Substitutions in a nanobody against a Bacteroidota T9SS domain protein

The starting design is a 116-residue nanobody (VHH) modelled against strands and adjoining loops of a T9SS C-terminal target domain-containing protein from Bacteroidota. All structures and effects on binding are computed estimates, presumably reasonable but never measured.

Target: MRLLFISMAFLFFTLNLSAQESELRMASEQLNRPELKLYPNPAYGESVELITHSKATKEVRVYDVFGKIVLEQKVFRNTLVISSLEPGIYVLQIKQEQHSFNRKLVIK

Starting design: QLQLVESGGGLVQAGGSLRLSCTASGSIYLMGWFRQGPGKEREFVAYIRWSSGSTYYADSVKGRFTISRDNAKNTLYLQMNSLKSEDTAVYYCAAQGTDFSLIPVWGKGTRVTVSS

A model of the two together, with the target as the first chain:
């Protein structure tokens, strides 16, 4: 009887440690997750800002809803120039280092 | 909800002409034509930006097809001239409405058959 309770207590302890390790790993992944902020959205002006945690160059492709690439631009800092785009809804594909981001852009 | 109604498909001899129409029930940013030939994937044909009237064509139809619009009728047209057998397809009208959806609205299609 005592060996059975010790064995069950050890199994319960190891399961709780595994669950705790999973929570810590997910929290660490959350802290390291690459983010991209896009503003203003909707956009009314000639440009939008693309903000990430890295200063590396961003390679940007802009697609219309029919899948046509309507703008390609290397963004060395943060400013994407959109003055050539007509009012509508677009998909931004942004590549920076090993990361890729997709964002909906509304131009008015 | 935006709805699209196509018409104007049919059987035509090679070298002939057809005009397709598509009427929209609501406000449009972008409207165009796609087609799917036998055993082929759906492909882009032409589109028009509704406010500016700017047009874009697939290379395979450039010079033969003309896309246009009538704002008063809220209607898109495709004038198809010098038709070839490879133009045989179901032609679909597609539109981006002003509801900010990334998903275009599609018509049910109209069949065009070009005979030799």
């Amino acid at each position: 009887m005592r060996l059975l309770f010790i064995s069950m207590a050890f199994l319960f302890f190891t399961l709780n440690l595994s669950a705790q390790e999973s929570e810590l790993r997910m929290a660490s992944e959350q802290l390291n997750r690459p983010e991209l902020k896009l503003y203003p959205n909707p956009a009314y002006g000639e440009s939008v800002e693309l903000i990430t945690h890295s200063k590396a160059t961003k390679e940007v492709r802009v697609y219309d809803v029919f899948g046509k690439i309507v703008l390609e631009q290397k963004v060395f800092r943060n400013t994407l120039v959109i003055s050539s785009l007509e009012p509508g809804i677009y998909v931004l594909q942004i590549k920076q280092e090993q990361h890729s981001f997709n964002r909906k852009l509304v131009i008015k | 909800q935006l709805q699209l109604v196509e018409s104007g498909g049919g059987l035509v001899q090679a070298g002939g002409s057809l005009r397709l129409s598509c009427t929209a029930s609501g406000s449009i940013y972008l409207m165009g034509w796609f087609r799917q030939g036998p055993g082929k994937e759906r492909e882009f044909v032409a589109y028009i930006r509704w406010s500016s009237g700017s047009t874009y064509y697939a290379d395979s139809v450039k010079g033969r097809f003309t896309i246009s619009r009538d704002n008063a009728k809220n209607t898109l047209y495709l004038q198809m001239n010098s038709l070839k057998s490879e133009d045989t397809a179901v032609y679909y009208c597609a539109a981006q409405g002003t509801d900010f959806s990334l998903i275009p609205v599609w018509g049910k299609g109209t069949r065009v058959t070009v005979s030799s």

Numbering is sequential along each chain and follows no antibody scheme. Binder Leu30, Phe34, Tyr47, Ala94 and Pro104 surround target Phe66, while binder Gln96, Phe100 and Leu102 lie against the strand surface around target Ile89. Binder Tyr47, Arg49 and Ser52 hydrogen-bond to target Asp64, Tyr90 and Glu86, respectively. Each trial applies script-chosen substitutions to the incumbent, the best binder so far.

1. Y29F and A94Y alter Tyr29, which rests on target Pro87 and Gly88, and Ala94, which touches target Phe66. Adding them to the binder should make binding much weaker. No reliable pose emerges. A tyrosine may be too large for the space beside target Phe66, although the loss of the Tyr29 hydroxyl could also matter.

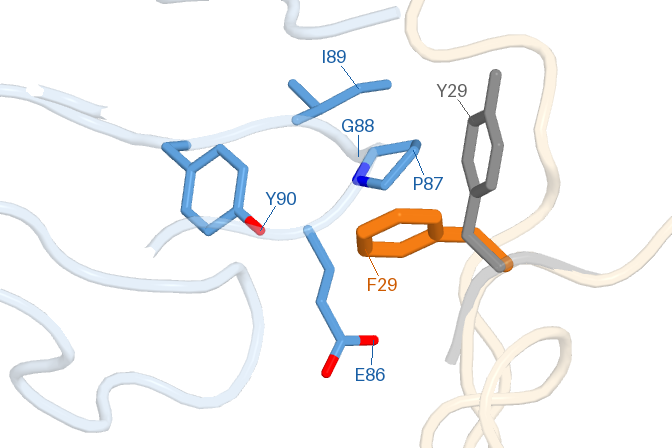
Y29F overlaid on the earlier pose near target Glu86 to Tyr90, with the old side chain gray, the new one orange and target residues blue. The close-ups each come from a single predicted structure, whose polar contacts are dashed; some don't hold up in repeat predictions, and the text doesn't count them.

2. R49N, Q96Y, F100Q and S101V are combined. Arg49 hydrogen-bonds to target Tyr90, Gln96 to the backbone of target Ile89, and the Phe100 backbone to target Lys104; Ser101 grazes target Val65 and Ile89. The variant's predicted affinity is far lower than the incumbent's. It cannot be placed with confidence, plausibly because polar anchors and an aromatic contact are removed together.

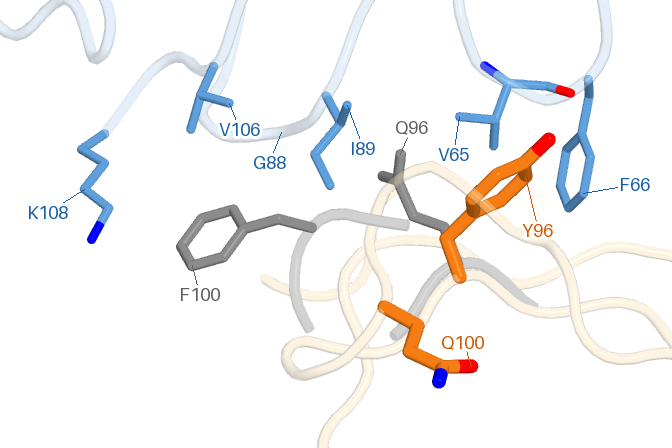
Q96Y and F100Q overlaid on the earlier pose near target Val65, Ile89 and Val106.

3. S52D and Q96R replace Ser52, hydrogen-bonded to target Glu86, and Gln96, which lies against target Val65 and Ile89. After these substitutions, the expected affinity is much lower. The binding geometry is unresolved. Aspartate may repel target Glu86, and arginine may be too long to reproduce the glutamine's bond to the target backbone.

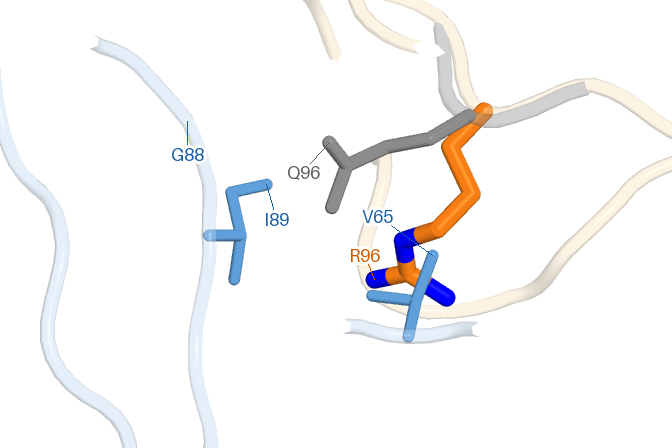
Q96R overlaid on the earlier pose near target Val65, Gly88 and Ile89.

4. S54V, Y56K and L102F change Ser54, which brushes target Glu86; Tyr56, against target Lys68; and Leu102, against target Ile89, Val91 and Lys104. Built from the incumbent, this variant is predicted to be by far the weaker binder. No dependable pose results. Repulsion between Lys56 and target Lys68, or crowding by Phe102, could be responsible.

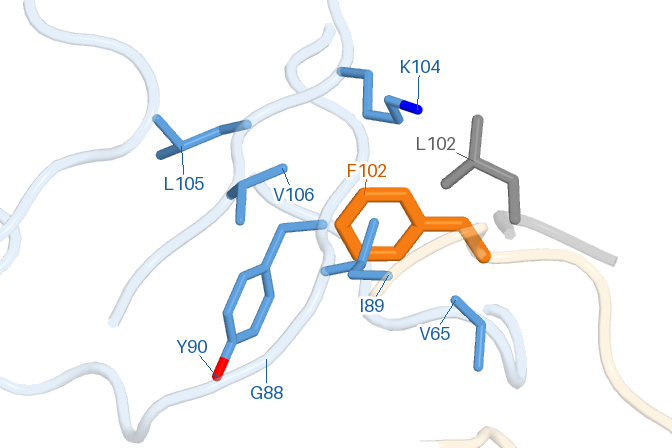
L102F overlaid on the earlier pose near target Ile89, Lys104 and Val106.

5. S52K and L102I replace the serine bonded to target Glu86 and the leucine on target Ile89, Val91 and Lys104. The predicted outcome is a more stable complex, and both substitutions are carried forward. Lys52 lies against target Glu86 without the hydrogen bond, Ile102 keeps target Ile89 and Lys104, and Arg49 gains packing against target Tyr90. A positive charge near the glutamate may help, though no salt bridge appears and neither substitution is tested alone.

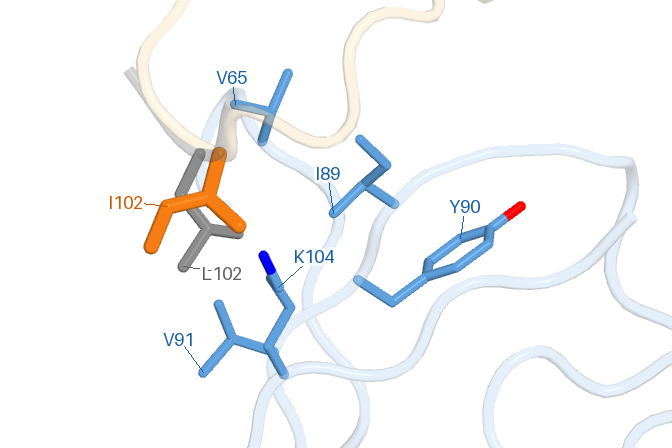
L102I beside target Ile89, Val91 and Lys104.

6. S51K, K52Y, F100L and P104L are made together. Ser51 skims target Glu86 and Pro87, Lys52 touches target Glu86, Phe100 contacts target Lys104, Val106 and Lys108, and Pro104 meets target Val65 and Phe66. Introducing them increases predicted affinity, and the variant becomes the incumbent. Lys51 and Tyr52 stay by target Glu86, and Leu104 keeps the proline's partners. Leu100 covers target Gly88, Ile89 and Val106 but lacks the backbone bond to target Lys104. Phe44 now reaches target Phe66, and Arg49 forms a salt bridge with target Glu86, so part of the gain may be indirect.

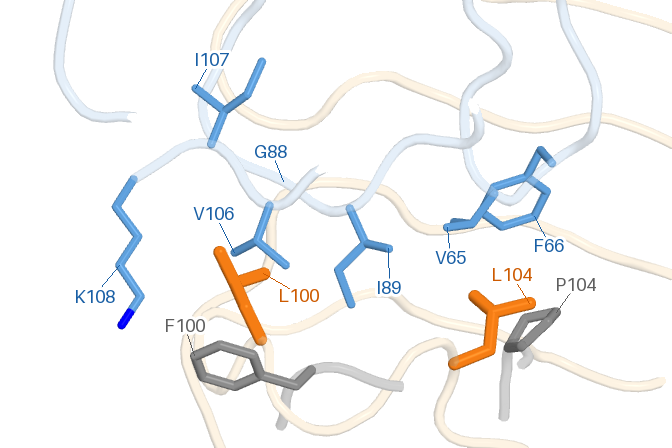
F100L and P104L beside target Val65, Phe66, Ile89 and Val106.

7. Y47H, R49S, K51V and L100G shorten four side chains. Tyr47 contacts target Asp64, Phe66 and Lys68; Arg49 forms salt bridges with target Asp64 and Glu86; Lys51 grazes target Glu86; and Leu100 covers target Gly88, Ile89 and Val106. Adding these substitutions should make binding weaker. His47, Ser49 and the Gly100 backbone hydrogen-bond to target Asp64, Glu86 and Lys104, respectively, while Val51 has no lasting contact. These bonds probably do not repay the lost salt bridges and nonpolar packing.

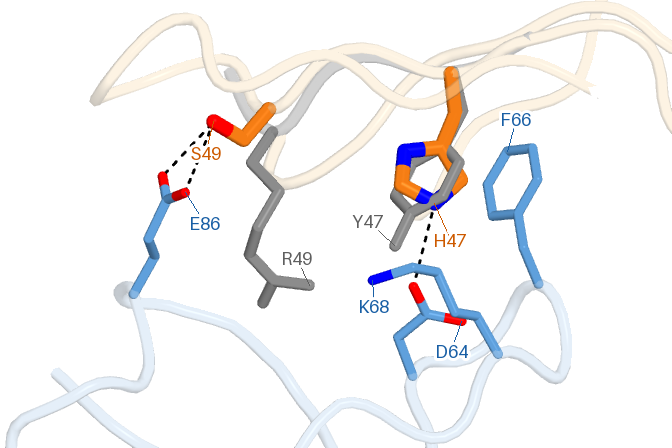
Y47H and R49S, with the old binder overlaid on the new pose, near target Asp64, Phe66, Lys68 and Glu86.

8. G32F, Y56Q and I103V alter Gly32, at the edge of target Phe66; Tyr56, on target Lys68; and Ile103, on target Val65 and Ile89. Against the incumbent, the variant's computed affinity is far lower. Its placement is uncertain. A ring in place of glycine may obstruct target Phe66, while the other substitutions could thin the packing.

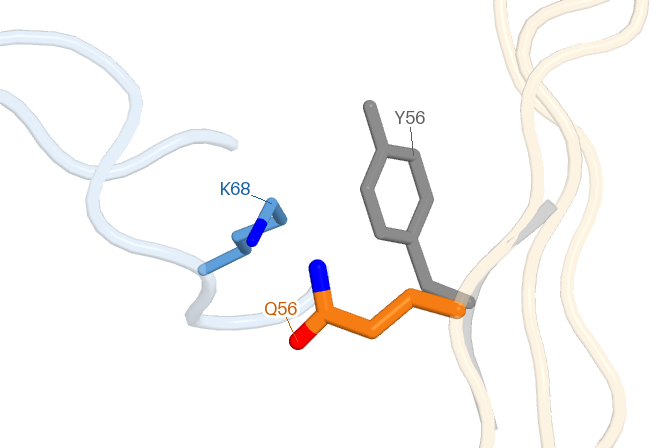
Y56Q overlaid on the earlier pose near target Lys68.

9. Y29A, L30K, R49T and L104I affect Tyr29, on target Pro87; Leu30, on target Asp64 and Phe66; Arg49, bonded to target Asp64, Glu86 and Tyr90; and Leu104, on target Val65 and Phe66. After these changes, predicted affinity is much lower. No new contacts can be trusted. Likely costs include a charge beside target Phe66 and the loss of the arginine's salt bridges.

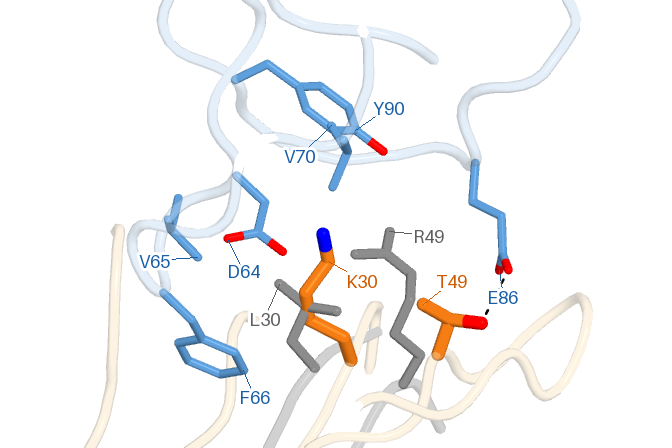
L30K and R49T beside target Asp64, Phe66, Glu86 and Tyr90.

10. Y29W, Y56R and I102T replace Tyr29, on target Pro87; Tyr56, on target Lys68; and Ile102, now only brushing target Ile89. The variant built this way is expected to be a weaker binder than the incumbent. Trp29 extends to target Gly88, Val106 and Lys108, and Arg56 adds a hydrogen bond to the backbone of target Ile69. However, Thr102 makes no consistent contact and Arg49 loses its salt bridge to target Glu86. Such losses may outweigh the wider footprint.

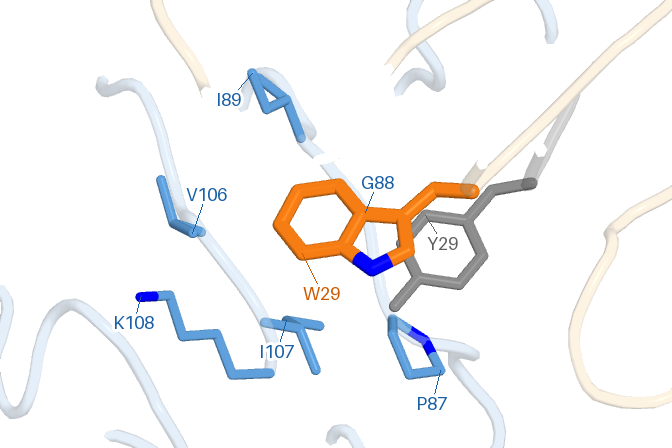
Y29W beside target Pro87, Gly88, Val106 and Lys108.

11. L30A, Q96E and L100P change Leu30, on target Asp64 and Phe66; Gln96, bonded to the backbone of target Ile89; and Leu100, on target Gly88, Ile89 and Val106. The modelled outcome is a less stable complex. Ala30 retains only target Phe66, Glu96 keeps the hydrogen bond, and the Pro100 backbone bonds to target Lys104. Arg49 loses its salt bridge to target Asp64. That loss, reduced packing at position 30 or a partly buried charge at 96 may explain the decline.

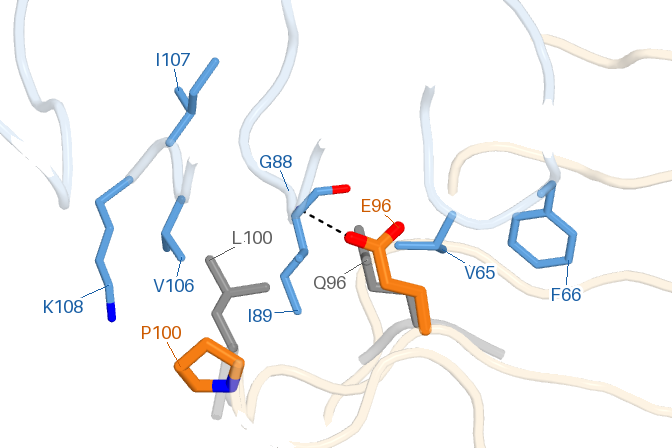
Q96E and L100P beside target Val65, Gly88, Ile89 and Val106.

12. Y29D, K51S, Q96Y and L100K replace Tyr29, on target Pro87; Lys51, just reaching target Glu86; and Gln96 and Leu100, which share target Gly88 and Ile89. Introducing them sharply decreases predicted affinity. No convincing pose is found. Tyrosine probably fits the glutamine's site poorly, and Lys100 may be repelled by target Lys104 and Lys108.

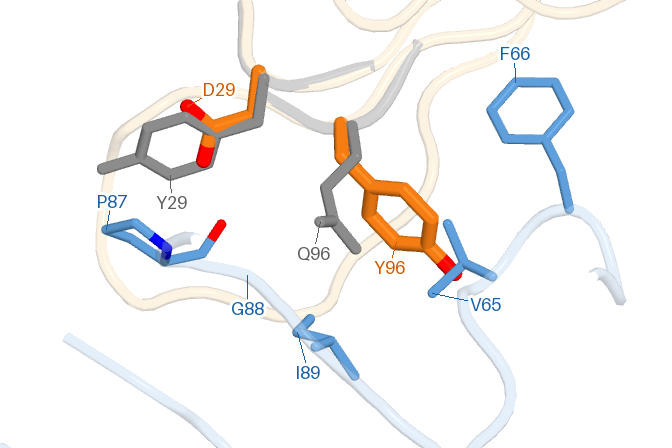
Q96Y and Y29D overlaid on the earlier pose near target Val65, Pro87 and Ile89.

13. Y47H and L100E alter Tyr47, which hydrogen-bonds to target Asp64 and touches target Phe66 and Lys68, and Leu100, on target Gly88, Ile89 and Val106. Adding this pair should make binding weaker. His47 keeps only target Phe66. Glu100 lies along target Ile89 and Val106, bonds through its backbone to target Lys104 and forms a salt bridge with target Lys108. Elsewhere, Arg49 loses its salt bridge to target Glu86, and Ile103 leaves target Val65. The new charge pair apparently does not compensate.

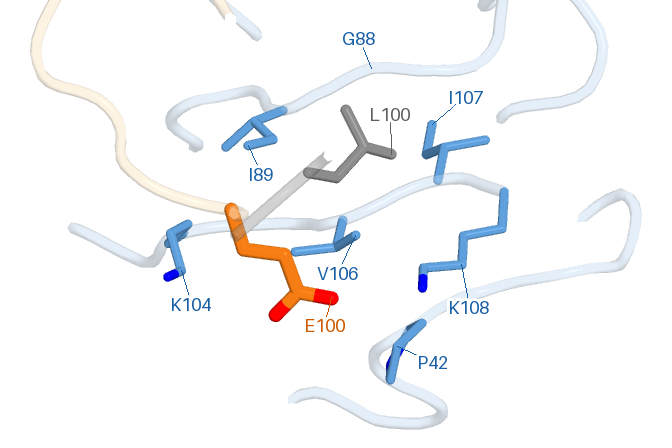
L100E beside target Ile89, Lys104, Val106 and Lys108.

14. Y29D, L30R, Y52S and Q96Y replace Tyr29, on target Pro87; Leu30, on target Asp64 and Phe66; Tyr52, on target Glu86; and Gln96, on target Val65, Gly88 and Ile89. The variant's expected affinity falls far below the incumbent's. Its pose is undetermined. Exchanging packing residues for charges while removing the glutamine plausibly disrupts both the loop and strand contacts.

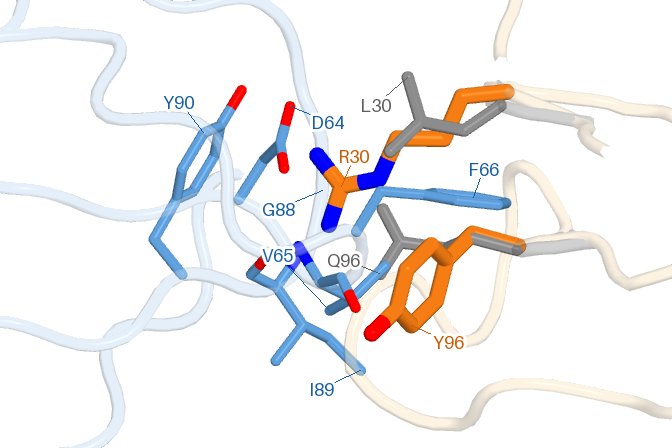
Q96Y and L30R overlaid on the earlier pose near target Asp64, Phe66 and Ile89.

15. Q96G and L104W change the glutamine bonded to target Ile89 and the leucine against target Val65 and Phe66. After the pair is introduced, computed affinity is much lower. No credible arrangement emerges. Glycine has no side chain to reach the target backbone, and tryptophan may overfill the space by target Phe66; either could account for the result.

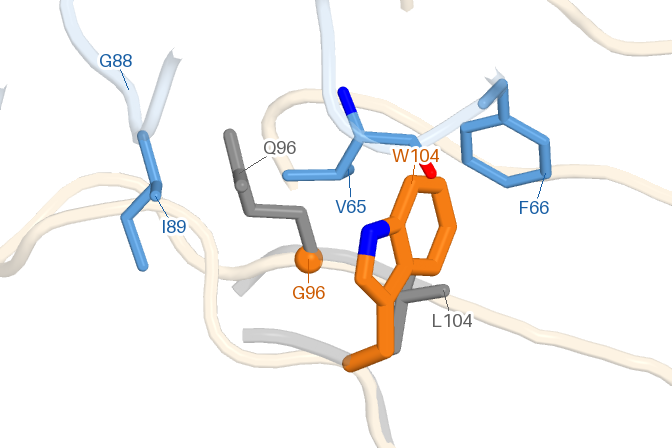
L104W and Q96G overlaid on the earlier pose near target Val65, Phe66 and Ile89.

16. Y47H, L100E and L104P replace Tyr47, on target Asp64, Phe66 and Lys68; Leu100, on target Gly88, Ile89 and Val106; and Leu104, on target Val65 and Phe66. Built from the incumbent, this variant is predicted to be the stronger binder, and all three substitutions are kept. His47 and Pro104 touch target Phe66. Glu100 contacts target Ile89, Val106 and, through its backbone, Lys104, with no salt bridge. Only L104P separates this variant from that of trial 13, so proline makes the difference in this background. The contacts do not show why, but it may stiffen the binder loop in a suitable shape.

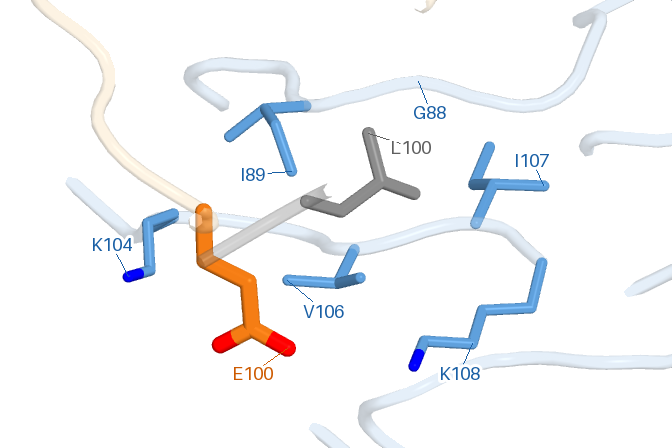
L100E beside target Gly88, Ile89, Lys104 and Val106.

The best design overall comes from trial 16 and is predicted to bind far better than the start. It carries Y47H, S51K, S52Y, F100E and L102I, with the original Pro104 restored.

Final design: QLQLVESGGGLVQAGGSLRLSCTASGSIYLMGWFRQGPGKEREFVAHIRWKYGSTYYADSVKGRFTISRDNAKNTLYLQMNSLKSEDTAVYYCAAQGTDESIIPVWGKGTRVTVSS

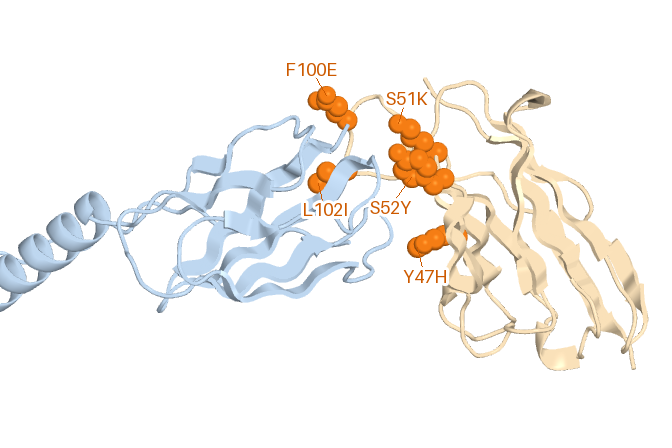
The final complex, with the target pale blue, the binder pale orange and side chains that differ from the start as orange spheres.

Against this target, the predictions favor a largely nonpolar enclosure for target Phe66, formed by binder Leu30, Phe34, Ala94, Pro104 and a ring at 47. Variants with a positive charge at 30 or large aromatics at 32, 94 or 104 fare badly. Leucine at 104 appears in an improved design, but proline is preferred alongside His47 and Glu100.

On the strands and neighboring loops, the predictions favor binder Gln96 bonded to the backbone of target Ile89, Arg49 reaching target Glu86 and Tyr90, Tyr29 over target Pro87, and Tyr56 against target Lys68. Every variant replacing one of these ranks lower, although always with other substitutions present, so their individual importance is inferred.

Other binder positions allow more choice. Lysine or tyrosine at 52 can lie against target Glu86, and leucine or isoleucine suits 102. Position 100 accepts phenylalanine, leucine or, with Pro104, glutamate, each touching target Val106. Extra contacts or a new salt bridge do not ensure better predicted binding when the surrounding packing and polar anchors are disturbed.